# Fitting a nanobody to a surface of hydrocarbon and acid

How does a binder cover a surface where oily side chains lie beside carboxylates? Burying hydrocarbon releases water favorably, but burying an acid is costly unless it finds a new partner. That is the problem posed by this largely helical site on the antibiotic biosynthesis monooxygenase of an Actinomycetes bacterium.

Here is the target: MIVISGRMRFDPAHRDHALAEIAPVVAATATEEGNVHYRYYADLEDPNVLLLFEEWRDDEALQAHFAQPYVLSFLEQLPTLGMVEASVHRYDVSTKSLMG

And here is our starting nanobody: QVQLQESGGGLVQAGGSLRLSCVASGRDLSRFVDVWFRQAPGKERKFVAAIYEKVTNYAESVKGRFTISRDNAKNTVHLQMNSLKPEDTAVYYCHSLLYFSFEAYWGKGTQVTVSS

Computed backbone of the complex, before any changes:
């Protein structure tokens, strides 16, 4: 299993437009066979900070996501959507266990 | 500093083949998504093919005729175009981008002309 954890800051003037462009990407990603989880969340202390959490079945599933035209189009838009900071990490997960 | 340079375009008869190359300099792009786009005169730029690691994706109009591949040792991406049609006539652009980064690069394009 692959986990992607991202933290992105958006210019307040563009935040609502960014959310509107993110929504169809979330919907489309949910239809990908190897996607387990894909959601954006707002930071509780700063609504201009969005957190992205992704779970992918395996590396091939994640690679297929990166090759999607709608994903590529979205990634090219990010600077014009007011994204001013980004930090994204990949985790290769050996075990996932339910604790609650 | 970072440059993408396309080559291999030209004039070809319908049914023929061409091989496009895109050489990156100034940065190792092995971890980038590599994409080919094309733009016919007066039309929007359209997706052709993408490669990331071992996975490829193609526009429906080129599937089965075009093959994208990558040579990481040479920092080069190729587009093998077979069974060319007049509808494939366009300027072909290579594009490389890193996921959730401000790093994205475009080539200047190479003309492909397919005569009937």
């Amino acid at each position: 299993m692959i986990v992607i954890s991202g933290r992105m800051r958006f210019d307040p003037a563009h935040r609502d437009h960014a959310l509107a462009e993110i929504a169809p990407v979330v919907a489309a990603t949910a239809t990908e066979e190897g996607n387990v989880h894909y959601r954006y969340y707002a930071d509780l202390e700063d609504p201009n900070v969005l957190l992205l959490f992704e779970e992918w079945r395996d590396d091939e599933a994640l690679q297929a996501h990166f090759a999607q035209p709608y994903v590529l189009s979205f990634l090219e838009q990010l600077p014009t959507l007011g994204m001013v900071e980004a930090s994204v990490h990949r985790y290769d997960v050996s075990t996932k266990s339910l604790m609650g | 500093q970072v440059q993408l340079q396309e080559s291999g375009g030209g004039l070809v008869q319908a049914g023929g083949s061409l091989r496009l190359s895109c050489v990156a300099s100034g940065r190792d792009l092995s971890r980038f998504v590599d994409v080919w786009f094309r733009q016919a005169p007066g039309k929007e730029r359209k997706f052709v093919a993408a490669i990331y690691e071992k996975v490829t994706n193609y526009a429906e109009s080129v599937k089965g005729r075009f093959t994208i591949s990558r040579d990481n040792a040479k920092n080069t991406v190729h587009l093998q175009m077979n069974s060319l049609k007049p509808e494939d006539t366009a300027v072909y652009y290579c594009h490389s981008l890193l996921y959730f980064s401000f790093e994205a690069y475009w080539g200047k394009g190479t003309q492909v002309t397919v005569s009937s």

Every structure and outcome here is computed, and real binding may differ. Numbering is sequential along each chain, with no antibody scheme. The starting design, which has no reliable predicted placement on the target, is our first running best.

## 1. F102E

F102E comes out behind in the prediction. It trades an aromatic ring in the binder's CDR3 for a carboxylate. Neither version docks convincingly, so contacts cannot explain the loss, and we keep phenylalanine.

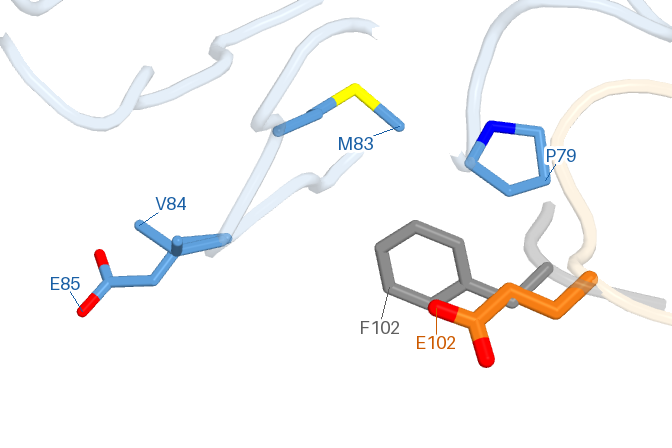
F102E is shown with the old side chain in gray, the new in orange, and target P79, M83, V84 and E85 in blue. Dashes in these pictures mark polar contacts in a single prediction; the discussion ignores those that don't recur across predictions.

## 2. K54R

With K54R, predicted binding is about unchanged. This CDR2 change preserves the positive charge, and the placement remains too uncertain to interpret. The running best stands.

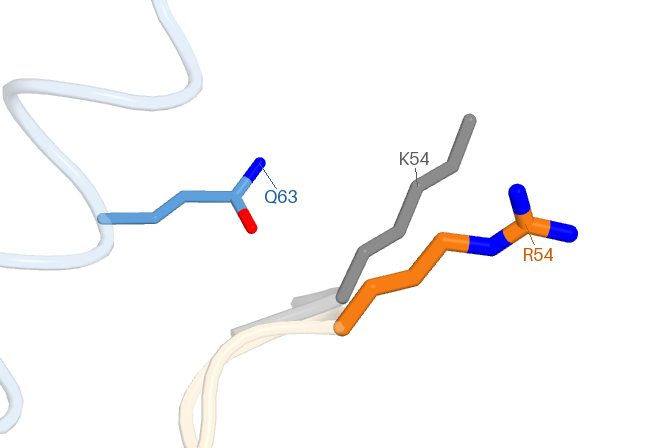
K54R is shown with target Q63.

## 3. V35L+Y52E

V35L+Y52E is predicted to bind worse. A CDR1 side chain grows while a CDR2 ring becomes an acid. With no trustworthy complex before or after, we cannot divide the blame, and we keep neither change.

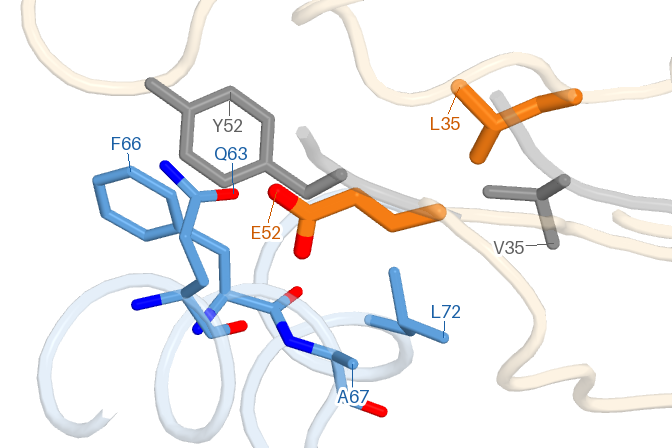
V35L+Y52E appears with target Q63, F66, A67 and L72.

## 4. A104F

A104F is favored by the calculation and becomes the running best. We now have a credible complex, in which the new CDR3 ring rests against target E76. Even glutamate has a hydrocarbon stem, and phenylalanine plausibly covers surface that alanine cannot reach.

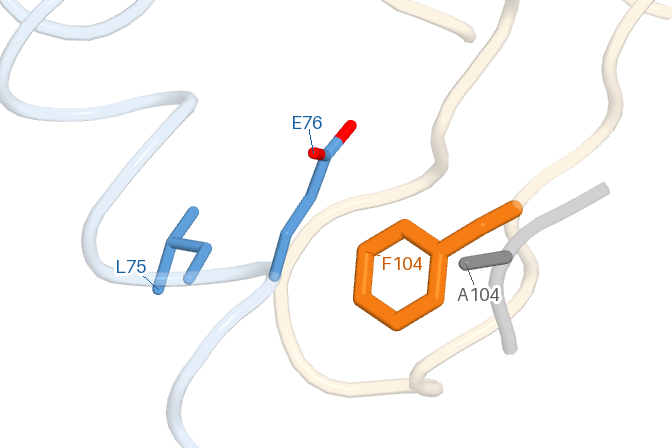
A104F is drawn with target L75 and E76.

## 5. Y52S

Y52S gives a poorer predicted binder. The CDR2 tyrosine lies against target Q63 and F66, and with serine the nanobody loses its defined placement. The ring seems to help hold this complex together, so it stays.

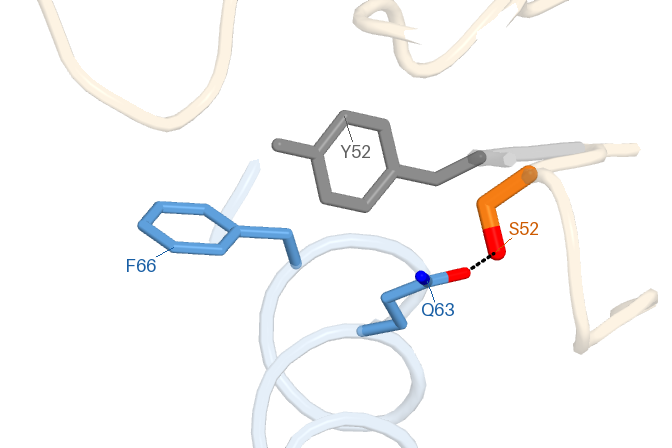
Y52S is shown with target Q63 and F66.

## 6. L97F+F100Y

The calculation disfavors L97F+F100Y. In CDR3, F97 keeps leucine's contact with target L72 and adds L75, while either ring at position 100 meets target V88. Over in CDR2, binder E53 escapes the like charge of target D59 but loses its hydrogen bond to target Q63. The effects thus spread beyond the changed loop, and we drop the pair.

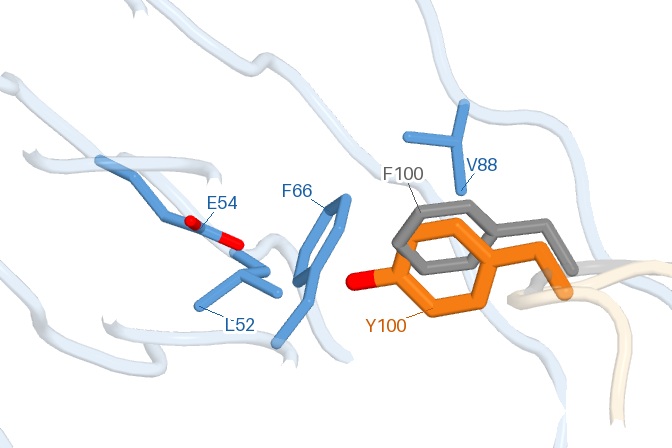
The F100Y change appears with target L52, E54, F66 and V88.

## 7. F100Y

F100Y alone comes out about level with the running best. The ring exchanges contact with target V88 for target F66, and its new hydroxyl makes no hydrogen bond to the target. It looks like an even trade, and we continue with F100.

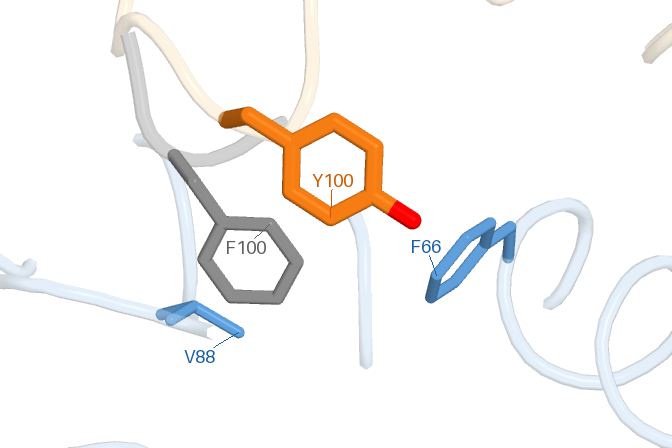
F100Y is drawn with target F66 and V88.

## 8. L97F

L97F alone is predicted to bind worse, making it the likelier culprit in design 6. Both side chains touch target L72, so the contacts offer no clear explanation. Perhaps a rigid ring fits that helix less comfortably than leucine, which we retain.

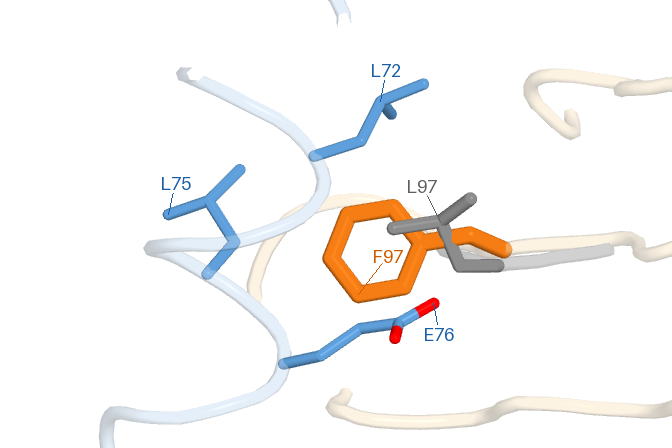
L97F is shown with target L72, L75 and E76.

## 9. V55R+L97I

V55R+L97I falls far behind in the prediction. Beforehand, CDR2's V55 sits against target Q63 and A64, and binder L97 against target L72; afterward, no reliable complex forms. A long, charged arginine might crowd the first patch, or isoleucine's branching might disturb the second. Both changes are discarded.

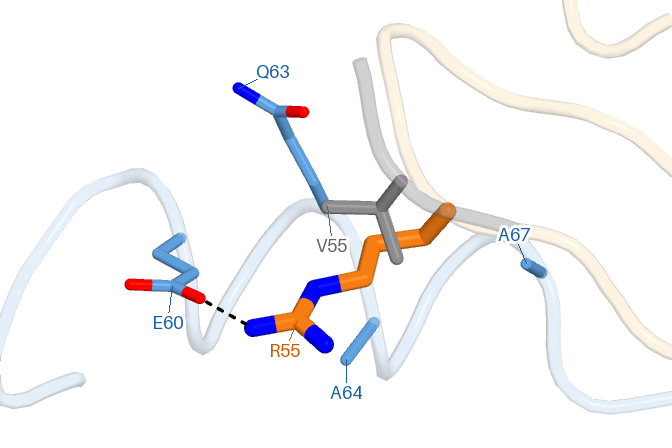
The V55R change appears with target E60, Q63, A64 and A67.

## 10. K54R+Y99P

K54R+Y99P is a far better predicted binder, and both changes carry forward. Binder R54 preserves lysine's backbone hydrogen bond to target Q63 and adds a salt bridge to target D59.

In CDR3, Y99 touches target F66, V71, L72 and L75 and hydrogen-bonds to the F66 backbone. Proline keeps only the packing against F66 and L75, while neighboring binder F100 gains target L75. Proline restricts the backbone and may hold the loop in a useful shape. Still, neither change earns sole credit, because design 2 tests K54R only in a nanobody without a settled placement.

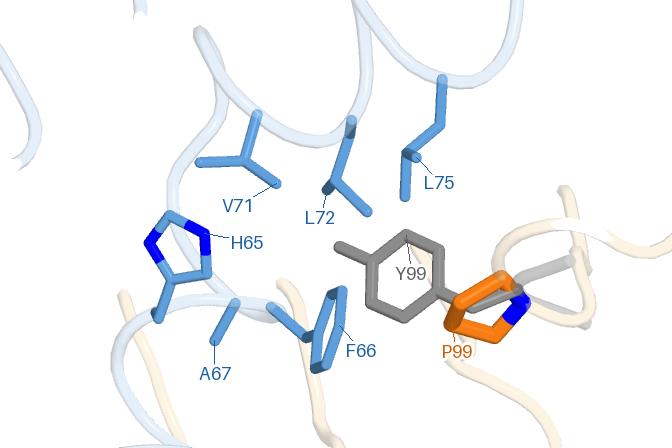
The Y99P change is drawn with target F66, V71, L72 and L75.

## 11. N57Y+P99M

N57Y+P99M is strongly disfavored by the calculation. In the running best, CDR2's N57 touches target A67 and hydrogen-bonds to its backbone, while binder P99 meets target F66 and L75. With the larger replacements, docking becomes uncertain. Losing the amide, loosening the loop, or both could be responsible, and we keep neither change.

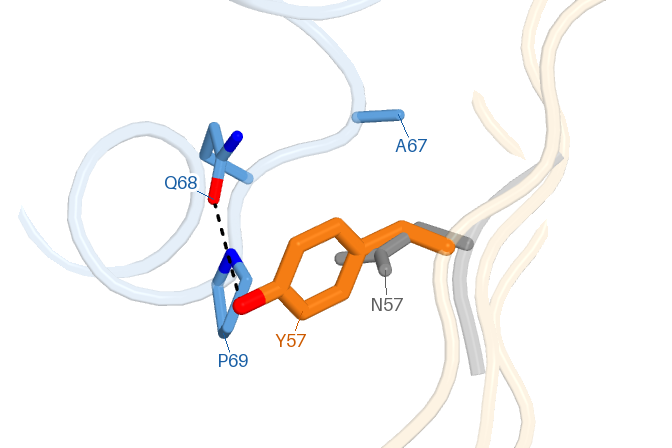
The N57Y change is shown with target A67, Q68 and P69.

## 12. H95R

H95R makes a poorer predicted binder. At the base of CDR3, histidine touches and hydrogen-bonds to target E76; arginine keeps contact and forms a salt bridge instead. Opposite charges look attractive, but pairing them may not repay the cost of dehydrating and immobilizing a long side chain. Histidine stays.

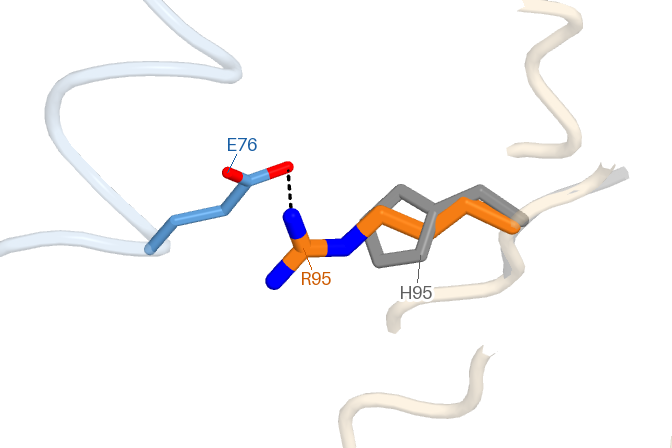
H95R appears with target E76.

## 13. V35I+L97K

V35I+L97K is predicted to bind far worse. Binder V35 and L97 both lean on target L72, and changing them leaves no dependable placement. A lysine charge against hydrocarbon is the natural suspect, although the bulkier isoleucine could contribute. The running best is unchanged.

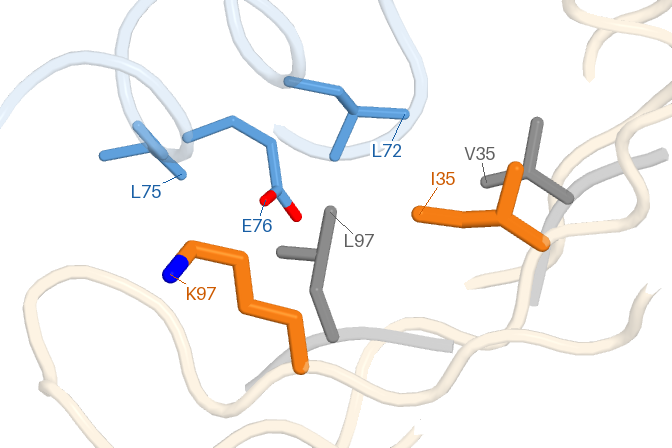
V35I+L97K is drawn with target L72, L75 and E76.

## 14. V35A+R54W

V35A+R54W roughly ties in the prediction. Alanine only grazes target L72, where valine fits against it. Tryptophan gives up the salt bridge to target D59, lying along target E60 and Q63 and hydrogen-bonding to the latter.

Elsewhere, binder V33 gains target F66 and binder L97 gains target L75, while binder H95 loses its hydrogen bond to target E76 and binder F104 leaves L75. Gains and losses apparently cancel, and we keep V35 and R54.

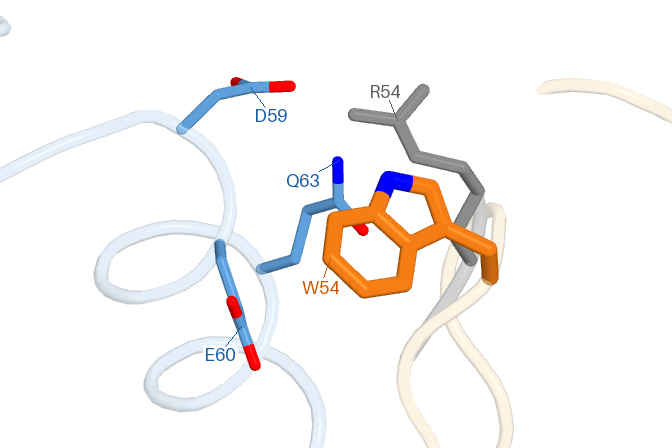
The R54W change is shown with target D59, E60 and Q63.

## 15. Y52S

Y52S, made on the current running best, comes out ahead in the prediction and is kept. Serine gives up tyrosine's contact with target F66 but stays against target Q63 and hydrogen-bonds to it. Binder E53 no longer sits near the like charge of target D59, although binder R54 loses its backbone hydrogen bond to Q63.

Why the reversal from design 5? With K54R+Y99P in place, the interface may be secure enough to spare the ring and benefit from a small polar group.

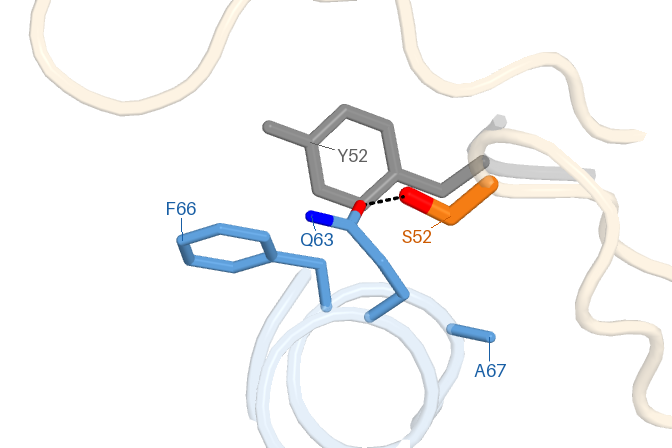
Y52S appears with target Q63, F66 and A67.

## 16. N57D

N57D yields a far poorer predicted binder. Asparagine rests on target A67 and hydrogen-bonds to its backbone; with aspartate, the complex is no longer well defined. The shapes nearly match, so the likely cause is losing a hydrogen-bond donor, adding a negative charge, or both. We retain N57.

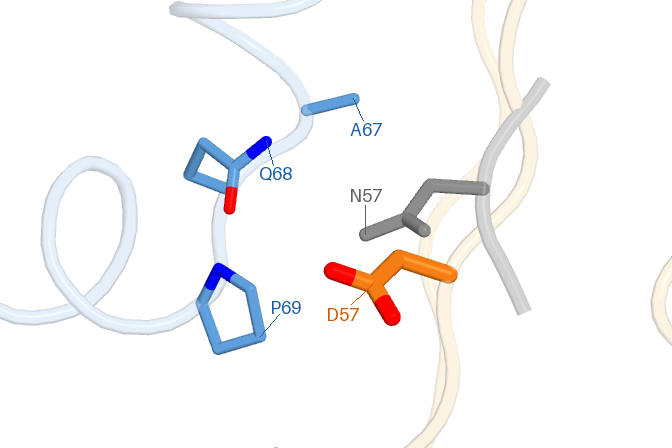
N57D is drawn with target A67, Q68 and P69.

## 17. E53G+F100Y

E53G+F100Y is predicted to bind better, and we keep both changes. Binder E53 lies against target Q63, which glycine merely brushes, but removing a carboxylate may suit this acidic neighborhood. Binder Y100 retains phenylalanine's contacts with target M8, F66, L75 and V88, adds target I4 and L52, and hydrogen-bonds to target E54.

The hydroxyl now has a partner that it lacks in design 7. That is appealing chemistry, but we cannot separate its contribution from glycine's.

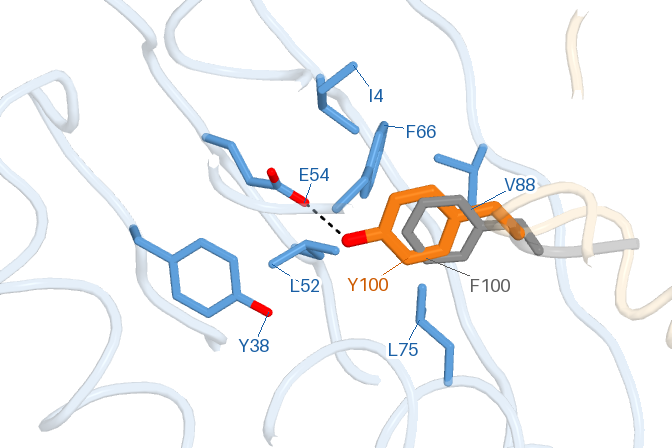
The F100Y change is shown with target I4, Y38, L52, E54, F66, L75 and V88.

## What this target wants from a binder

Design 17 is the overall best, a far better predicted binder than the start, with a confidently modelled interface. It carries Y52S+E53G+K54R+Y99P+F100Y+A104F.

Here is its sequence: QVQLQESGGGLVQAGGSLRLSCVASGRDLSRFVDVWFRQAPGKERKFVAAISGRVTNYAESVKGRFTISRDNAKNTVHLQMNSLKPEDTAVYYCHSLLPYSFEFYWGKGTQVTVSS

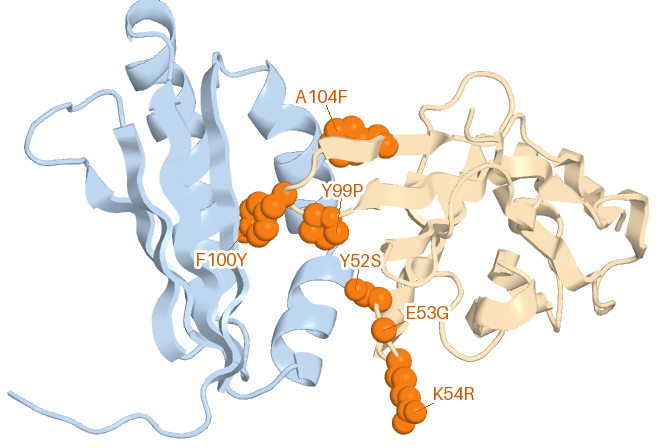
The whole final complex shows the target in pale blue, the binder in pale orange, and side chains differing from the start as orange spheres.

The predictions favor a largely hydrophobic CDR3. Binder L97, P99 and F104 gather around target L75, while binder F102 covers target L78, P79 and M83. Tyrosine at 100 reaches the target's strands, offering a ring to their hydrocarbon and a hydroxyl to target E54. Binder V33 and V35 extend the cover over target L72, and framework F47 meets target P69.

Around this core, the favored design uses compact hydrogen-bonding side chains: binder S52 for target Q63, N57 for the target's A67 backbone, and H95 for target E76. The binder's small, nonpolar A50 and V55 fill in alongside.

The calculation disfavors aspartate at binder position 57, arginine at 95, phenylalanine at 97 and, in the starting design, glutamate at 102. V55R+L97I, N57Y+P99M and V35I+L97K are strongly disfavored, though only as pairs. Overall, the predictions favor a close nonpolar fit with well-placed hydrogen bonds, and the value of a change depends on the residues already around it.